# DUF1330 domain-containing protein: nanobody mutants

Target, DUF1330 domain-containing protein (bacterial): MAAYAIGRLQMRDPSWLAEYGPKTAALVEKHGGKYVVRGGAMERLEGEGDLPSVVVVLEFPSMEQAKAWYNDPEYEPMIKLRQGGSDLDLVLVEGL
Starting nanobody: QVQLQESGGGLVQAGGSLRLSCAASGNLSGVFSMGWYRQAPGKEREFVAGIFFGNLIGYADSVKGRFTISRDNAKNTVYLQMNSLKPEDTAVYYCAVDKDPYYSSSGLYTYWGQGTQVTVSS

Predicted structure:
């Protein structure tokens, strides 16, 4: 069953994306994943909270591969870089 | 494939201005950033400015307040307005596009232009 990593990102400073973007894309691909949403236009349909700056959705072939991606030692420096310039709410959800 | 063509480089005195252009063509599906990097002789290539996710703009600290990145979506062209130029800004300036590897037929994550020389004399 596919797994989905769903991120709501509030950007403080986007300059870190120059390094993070391609390196994280490579790590996602390494673990068999792909972006299915990567900062696309968004519209509020319901609700009253703040919208995030960016929404990302990653699809992985399994929950195991998604966790292997997140726990890859090569991702740790990218996590620190991202946290320096943004606030992320990230959940991993199993698909149907 | 993505093809990138830079223009607008040249020789300018310190304090002067230049405007660089980068025209992008080819398959732009999956592009998440367009921006500028530079490489001075004997140094590593460094990030200068970028547009991410179509609308988020970031700058290297060394150019904030002096350089402005903008784009014309109709022409798939990105501009770098460089004001208050310093001798330290002397470098080859490269346009770059970052593309999701899922949408890249070449498997490349970043596409580079051939570069345009900017020389700032003191």
């Amino acid at each position: 069953m596919a797994a989905y990593a769903i991120g709501r990102l509030q950007m403080r400073d986007p300059s870190w994306l120059a390094e993070y973007g391609p390196k994280t894309a490579a790590l996602v691909e390494k673990h068999g994943g792909k972006y299915v949403v990567r900062g696309g236009a968004m519209e509020r349909l319901e609700g009253e909270g703040d919208l995030p700056s960016v929404v990302v959705v990653l699809e992985f072939p399994s929950m195991e591969q998604a966790k292997a991606w997140y726990n890859d030692p090569e991702y740790e420096p990218m996590i620190k870089l991202r946290q320096g310039g943004s606030d992320l709410d990230l959940v991993l959800v199993e698909g149907l | 494939q993505v093809q990138l063509q830079e223009s607008g480089g040249g020789l300018v005195q310190a304090g002067g201005s230049l405007r660089l252009s980068c025209a992008a063509s080819g398959n732009l599906s999956g592009v998440f950033s367009m921006g500028w990097y530079r490489q001075a002789p004997g140094k590593e290539r460094e990030f200068v400015a970028g547009i991410f996710f179509g609308n988020l703009i970031g700058y290297a600290d060394s150019v904030k307040g002096r350089f402005t990145i903008s784009r014309d979506n109709a022409k798939n062209t990105v501009y770098l307005q460089m004001n208050s130029l310093k001798p330290e800004d002397t470098a080859v300036y490269y346009c770059a596009v970052d593309k999701d590897p899922y949408y890249s037929s070449s498997g490349l994550y970043t596409y580079w232009g051939q570069g345009t020389q900017v020389t700032v004399s003191s």

Everything below, structures and binding effects alike, was computed by models, and none of it has been checked at the bench. Residues are numbered sequentially along each chain as shown, not by an antibody scheme.

**Mutant 1.** The mutations were F52R in CDR2 and T110I in CDR3. Phe52 of the binder sat against target Pro14, Leu17 and Ala18, while Thr110 made only marginal contact with target Pro22. What F52R and T110I produced together, where the target is concerned, was predicted to be much weaker binding, so the starting design stayed the best. The model could not place this mutant reliably, so no new contacts can be read. A likely reason is that a charged Arg suited this largely nonpolar patch poorly.

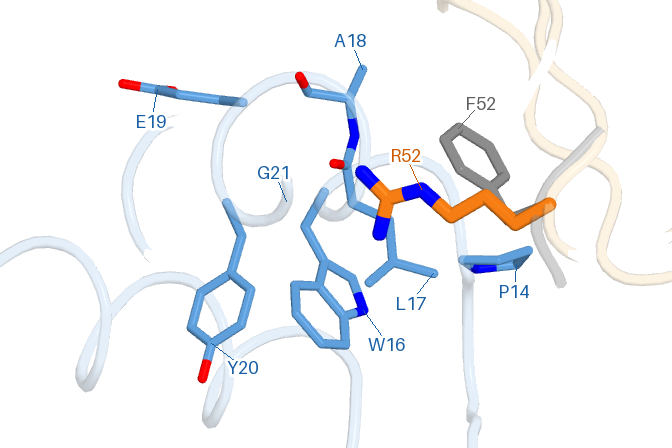
F52R laid onto the earlier design's pose, near target Pro14, Leu17 and Ala18; the old side chain is gray, the new one orange and the target's residues blue. Each close-up shows one of several predicted models, with close polar atoms joined by dashes; the discussion ignores those that don't recur across predictions.

**Mutant 2.** Three mutations were made to the starting design: L56P in CDR2, and D98A and P101I in CDR3. Leu56 had packed against target Met11 and Pro14, Asp98 against target Pro22, and Pro101 against target Ala25 and Glu29. Record for L56P, D98A and P101I. Predicted outcome: a large loss of affinity. The starting design was kept. Again the predicted complex was too uncertain to show what replaced the old contacts. Proline restricts the backbone, which may have disturbed CDR2, but the three mutations cannot be separated.

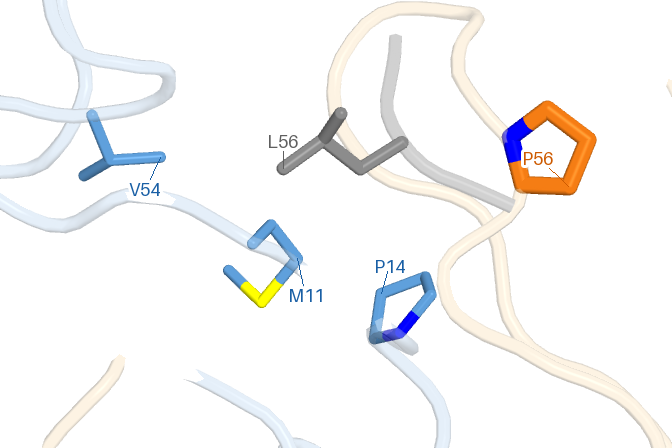
L56P laid onto the earlier design's pose, near target Met11, Pro14 and Val54.

**Mutant 3.** D98T and D100Y, both in CDR3, were made to the starting design. Asp98 touched target Pro22; Asp100 packed on target Tyr35 and formed a salt bridge with target Arg38. With D98T and D100Y in place, the binder was predicted to outperform the best design so far, and it took over that role. Thr98 now only grazed Pro22, while Tyr100 hydrogen-bonded to Arg38 and packed against it. Elsewhere, binder Phe32 reached target Leu17, Lys64 formed a salt bridge with target Asp13, and Leu108 packed on target Gly21. In exchange, Pro101 lost target Ala25, Tyr102 lost target Lys34, and Tyr109 lost its hydrogen bond to target Glu29. The gain probably reflects this wider rearrangement, not one residue.

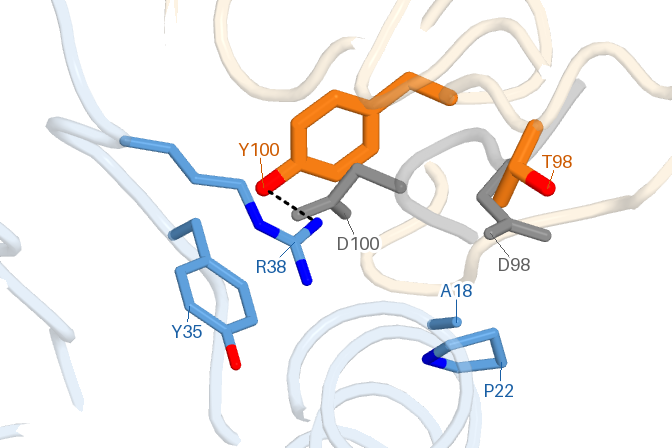
D98T and D100Y, with target Pro22, Tyr35 and Arg38.

**Mutant 4.** To that design were added F32Y in CDR1, N55Y in CDR2 and G107L in CDR3. Phe32 already packed on target Leu17 and Gly21, Asn55 had no steady contact, and Gly107 lay at the edge of target Ala25 and Glu29. What was modeled in this case was the three mutations together, and they appeared to enhance binding to the target; this became the best design so far. Tyr32 kept its packing and added hydrogen bonds to the backbone of Leu17 and Gly21. Tyr55 hydrogen-bonded to the backbone of target Ser53, and Leu107 packed on Glu29. Binder Ser106 also gained a hydrogen bond to the backbone of target Tyr35, though Leu108 lost Ala25. The added polar and nonpolar contacts plausibly helped together.

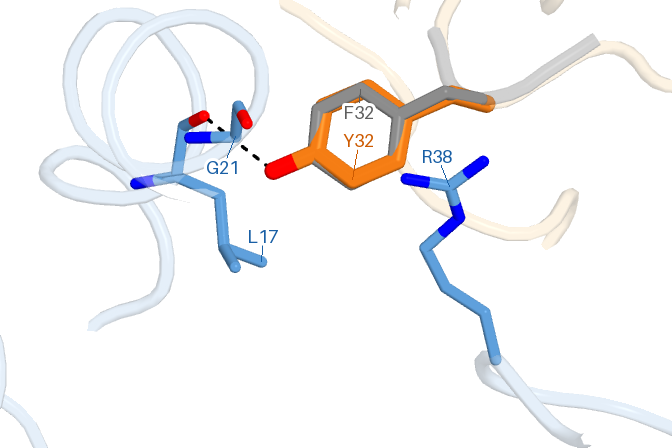
F32Y, with target Leu17, Gly21 and Arg38.

**Mutant 5.** Y32N in CDR1 was combined with F53A and Y59N in CDR2. Tyr32 held target Leu17 and Gly21 by packing and hydrogen bonds, Phe53 covered target Leu17, Arg38, Gly39 and Val54, and Tyr59 only brushed target Ser15. What Y32N, F53A and Y59N produced, where the target is concerned, was predicted to be much weaker binding, and the previous design was retained. No dependable placement was obtained. Losing two large aromatic side chains from the contact surface is a likely cause, though their shares are unknown.

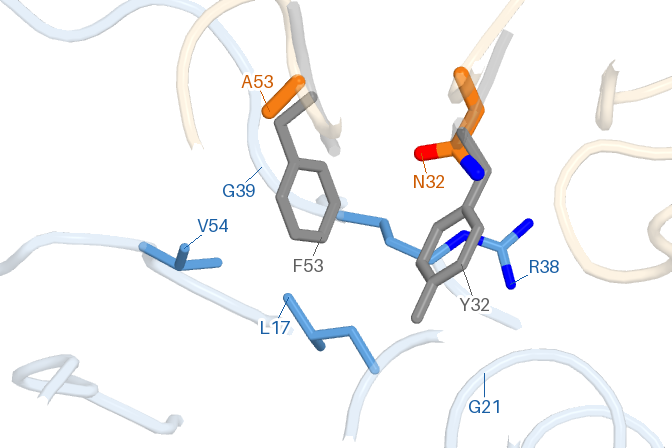
Y32N and F53A laid onto the earlier design's pose, near target Leu17, Gly21, Arg38, Gly39 and Val54.

**Mutant 6.** The mutations were F52G in CDR2 and S106D in CDR3. Phe52 still packed on target Pro14, Leu17 and Ala18. Ser106 packed on target Lys34, its side chain hydrogen-bonded to the backbone of target Tyr35, and its own backbone hydrogen-bonded to target Arg38. Record for F52G and S106D. Predicted outcome: a large loss of affinity. The best design was unchanged. The contacts of Gly52 and Asp106 could not be modeled with confidence. Glycine has no side chain to fill the place of Phe52, which may account for part of the loss.

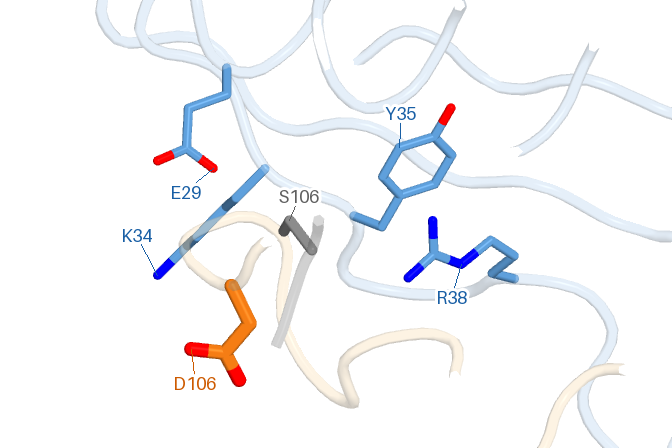
S106D laid onto the earlier design's pose, near target Lys34, Tyr35 and Arg38.

**Mutant 7.** L56Y in CDR2 was joined by Y102R and L107S in CDR3. Leu56 packed on target Met11 and Pro14, Tyr102 had no steady contact, and Leu107 packed on target Glu29. With L56Y, Y102R and L107S in place, the binder was predicted to underperform the best design so far, which was kept. Tyr56 retained its old neighbors and gained packing on target Ser53 plus a hydrogen bond to its backbone, but Tyr55 lost its own bond there. Arg102 still touched nothing steadily, and Ser107 exchanged packing for a hydrogen bond to Glu29. The contacts do not clearly explain the loss.

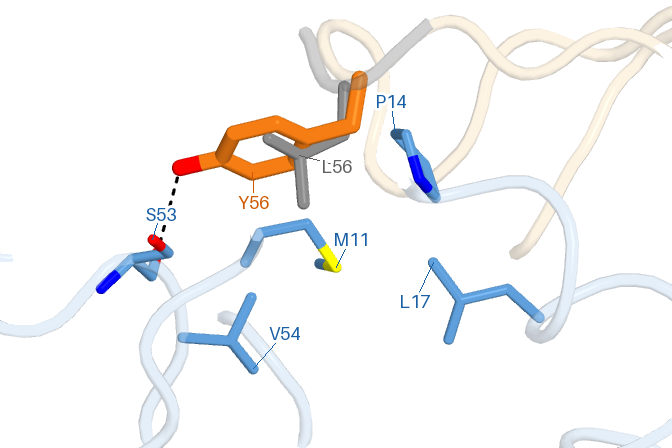
L56Y, with target Met11, Pro14 and Ser53.

**Mutant 8.** Y59L in CDR2 and Y100F in CDR3 were tried together. Both old residues sat at the margin: Tyr59 near target Ser15, and Tyr100 near target Arg38, no longer in the closer contact seen when it was introduced. What was modeled in this case was Y59L with Y100F, and the pair appeared to impair binding to the target severely. The best design stayed in place. The mutant's pose was unreliable, and such slight earlier contacts do not explain so large an effect.

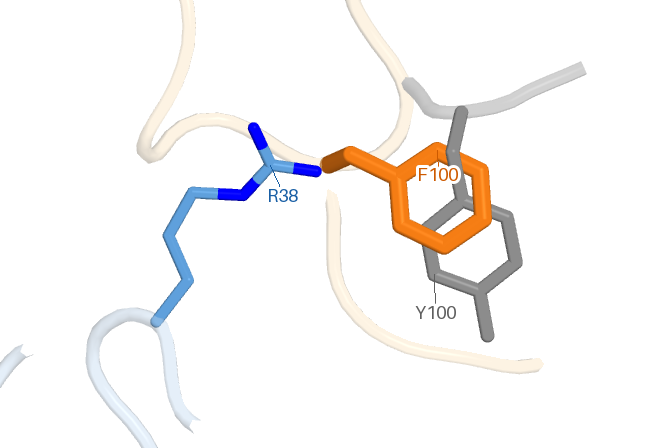
Y100F laid onto the earlier design's pose, near target Arg38.

**Mutant 9.** Two CDR2 mutations were made, F53D and Y55V. Phe53 packed on target Leu17, Arg38, Gly39 and Val54, and Tyr55 hydrogen-bonded to the backbone of target Ser53. What F53D and Y55V produced, where the target is concerned, was predicted to be much weaker binding, and the mutant was set aside. Asp53 made only slight contact with Gly39, and Val55 had no steady contact. Binder Tyr32 lost its bond to target Gly21, Leu56 lost Met11, and the backbone of Ser106 lost Arg38, although Ser106 gained the backbone of target Gly33 and Leu108 regained Ala25. A small charged side chain probably could not replace the broad nonpolar surface of Phe53.

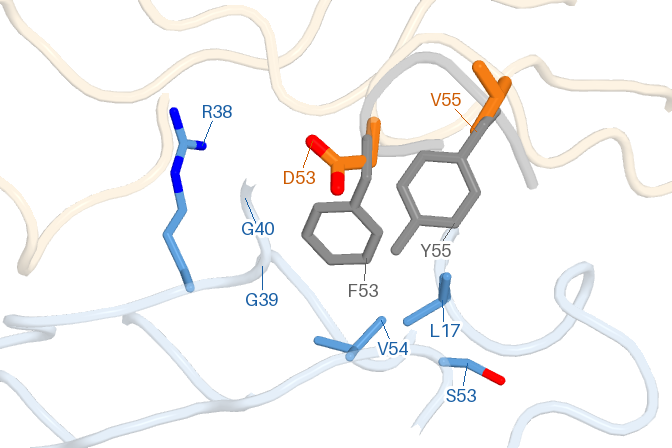
F53D and Y55V, with target Leu17, Arg38, Gly39, Ser53 and Val54.

**Mutant 10.** This mutant carried F52Y, G58R and Y59K, all in CDR2. Phe52 packed on target Pro14, Leu17 and Ala18; Gly58 skirted Pro14 and Ser15, and Tyr59 skirted Ser15. Record for F52Y, G58R and Y59K. Predicted outcome: a large loss of affinity. The earlier best was carried on. No trustworthy contacts emerged for the new residues. Tyr52 kept the aromatic ring but added a polar group, while the other two mutations brought in bulk and positive charge; any of these could have contributed.

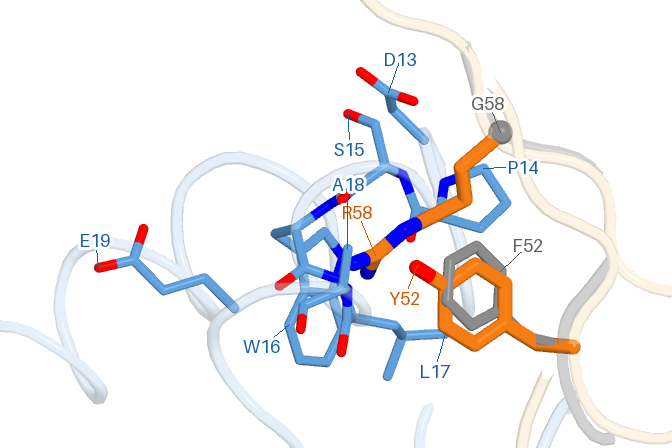
F52Y and G58R laid onto the earlier design's pose, near target Pro14, Ser15, Leu17 and Ala18.

**Mutant 11.** F52I in CDR2 was paired with L107I in CDR3. Phe52 packed on target Pro14, Leu17 and Ala18, and Leu107 on target Glu29. With F52I and L107I in place, the binder was predicted to underperform the best design so far by a wide margin, and it was not kept. Ile52 touched only Leu17, and binder Leu56 lost Met11. Ile107 kept Glu29 and added target Ala26. The shortfall therefore seems more likely to lie at position 52, where Ile is smaller than Phe and lacks its ring.

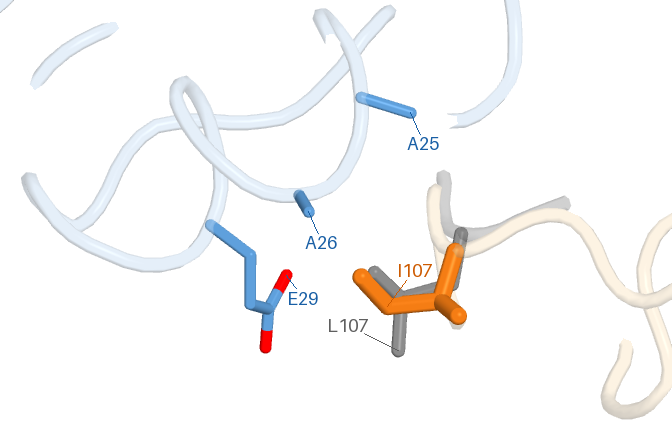
L107I, with target Ala25, Ala26 and Glu29.

**Mutant 12.** The mutations were Y32R in CDR1 and Y59M in CDR2. Tyr32 packed on target Leu17 and Gly21 and hydrogen-bonded to their backbones, while Tyr59 just reached target Ser15. What was modeled in this case was Y32R with Y59M, and the pair appeared to impair binding to the target strongly. The best design did not change. The model gave no dependable view of Arg32 or Met59. Placing a positive charge near target Arg38 may have been unfavorable.

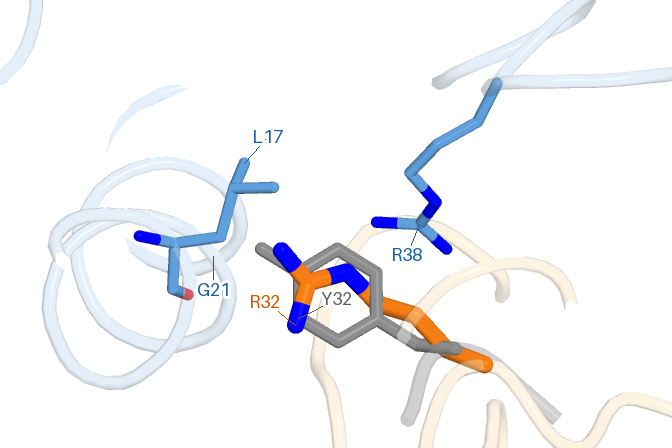
Y32R laid onto the earlier design's pose, near target Leu17, Gly21 and Arg38.

**Mutant 13.** L56I and I57V in CDR2 accompanied L107F in CDR3. Leu56 packed on target Met11 and Pro14, Ile57 was marginal to Pro14, and Leu107 packed on target Glu29. What L56I, I57V and L107F produced, where the target is concerned, was predicted to be weaker binding, so the mutant was dropped. Ile56 kept Pro14 but lost Met11, Val57 remained marginal, and Phe107 kept only a hydrogen bond from its backbone to Glu29. Tyr32 lost Leu17 packing and its bond to Gly21, and Ser106 exchanged its backbone bond to Arg38 for a side-chain bond to the backbone of Gly33; Leu108 gained Ala25. Reduced packing probably outweighed the gains.

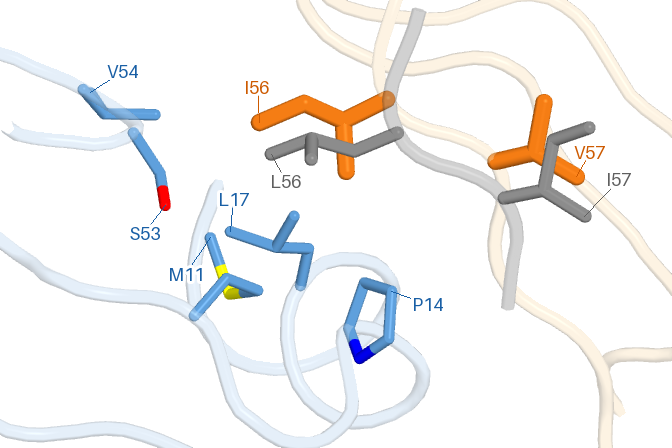
L56I and I57V, with target Met11 and Pro14.

**Mutant 14.** Y55L in CDR2 was combined with L107K in CDR3. Tyr55 hydrogen-bonded to the backbone of target Ser53, and Leu107 packed on target Glu29. Record for Y55L and L107K. Predicted outcome: a loss of affinity. The previous design remained the best. Leu55 had no steady contact, and Lys107 barely met Glu29 despite its opposite charge. Ser106 lost its bonds to Tyr35 and Arg38, while Leu108 gained Ala25. Leucine cannot make the side-chain hydrogen bond of Tyr55, which may be part of the reason.

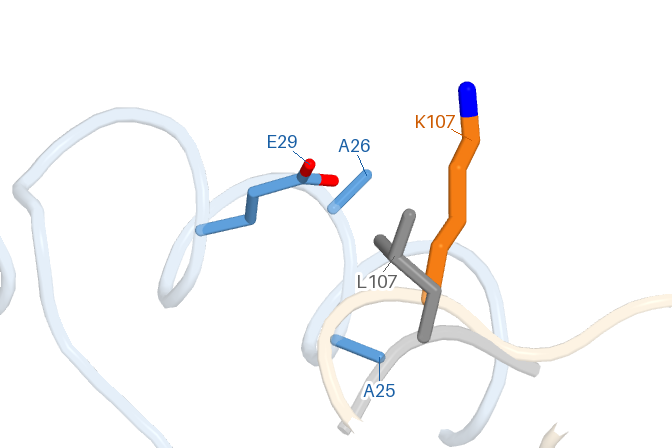
L107K, with target Ala25, Ala26 and Glu29.

**Mutant 15.** Y32I in CDR1 was made with L107Y in CDR3. Tyr32 packed on and hydrogen-bonded to target Leu17 and Gly21, and Leu107 packed on target Glu29. With Y32I and L107Y in place, the binder was predicted to underperform the best design so far by a large margin, and it was rejected. Ile32 only skimmed target Arg38, and Tyr107 only skimmed Glu29; Leu108 gained Ala25. Ile has neither the ring nor the hydroxyl of Tyr32, a probable contributor to the loss.

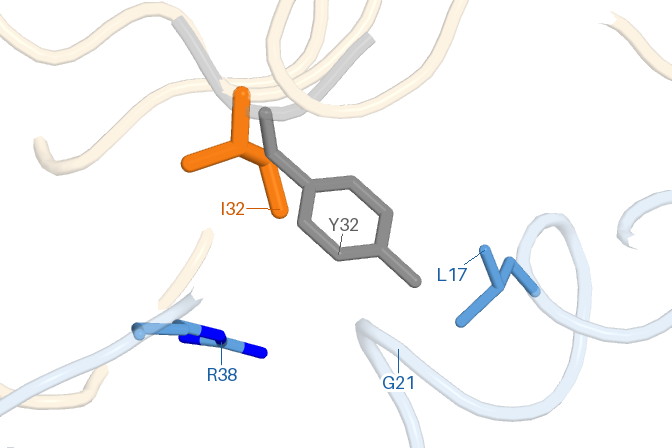
Y32I, with target Leu17, Gly21 and Arg38.

**Mutant 16.** The mutations were G30N in CDR1 and Y100P in CDR3. Gly30 had no steady contact with the target, and Tyr100 lay at the fringe of target Arg38. What was modeled in this case was G30N with Y100P, and the pair appeared to enhance binding to the target, making this the best design so far. Asn30 still had no steady contact, and Pro100 stayed at the fringe of Arg38. The contacts do not explain the gain; a proline-stiffened CDR3 is one possibility.

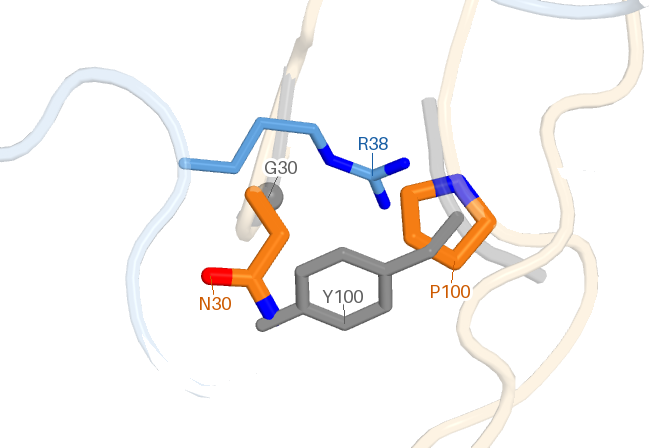
G30N and Y100P, with target Arg38.

**Mutant 17.** G58V in CDR2 was combined with S106W and L108Q in CDR3. Gly58 lay beside target Pro14 and Ser15. Ser106 packed on target Lys34 and Tyr35 and bonded to Tyr35 and Arg38, while Leu108 packed on target Gly21, Pro22 and Arg38. What G58V, S106W and L108Q produced, where the target is concerned, was predicted to be much weaker binding, and the mutant was not carried forward. Its contacts could not be modeled reliably. Bulky Trp106 and polar Gln108 may both have fitted poorly, but the mutations were not separated.

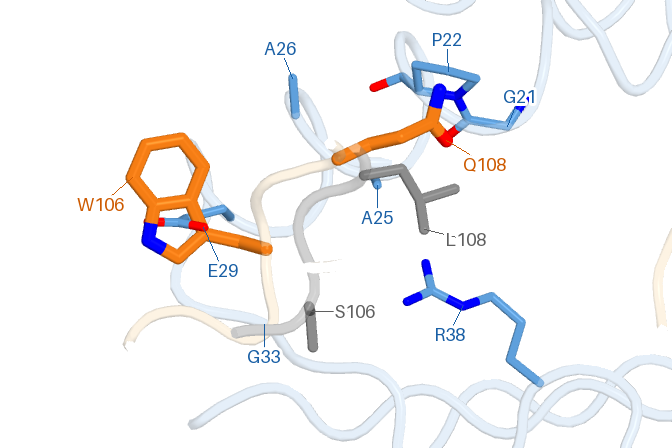
S106W and L108Q laid onto the earlier design's pose, near target Gly21, Pro22 and Arg38.

The best design overall was mutant 16, predicted to bind far better than the starting nanobody. It combined G30N, F32Y, N55Y, D98T, D100P and G107L.

Final nanobody: QVQLQESGGGLVQAGGSLRLSCAASGNLSNVYSMGWYRQAPGKEREFVAGIFFGYLIGYADSVKGRFTISRDNAKNTVYLQMNSLKPEDTAVYYCAVTKPPYYSSSLLYTYWGQGTQVTVSS

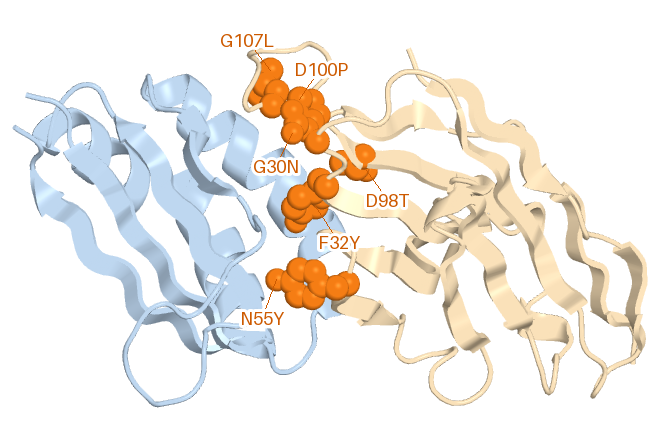
The whole final complex, with the target pale blue, the binder pale orange, and side chains that differ from the start shown as orange spheres.

**What this target wants from a binder**

The predictions favored a mostly nonpolar, aromatic surface with a few well-placed hydrogen bonds. In CDR2, Phe52 covered target Pro14, Leu17 and Ala18, and Arg, Gly, Tyr and Ile there all came with large predicted losses. Phe53, on Leu17, Arg38, Gly39 and Val54, fared no better as Ala or Asp. Leu56 suited Met11 and Pro14 better than Pro, Tyr or Ile did. At positions 32 and 55, Tyr was favored, offering hydrogen bonds to the target's backbone; Tyr32 also packed on Leu17 and Gly21.

In CDR3, the models favored keeping small Ser106 near Lys34, Tyr35 and Arg38, nonpolar Leu107 by Ala26 and Glu29, and nonpolar Leu108 on Gly21, Pro22 and Arg38. Position 100 is less clear: Tyr and then Pro arrived in improved designs, but Phe did not. Tyr59 touched little, yet every mutant that changed it was predicted to be much worse, so it is safer left alone. Framework Phe47, on Ser15 and Ala18, and Lys64, paired with Asp13, were never varied.

The predictions advise against putting charge or polarity in the Phe52 and Phe53 patch, Arg at position 32, or Pro at position 56. Every mutant carried more than one mutation, so these preferences are inferences, not isolated effects.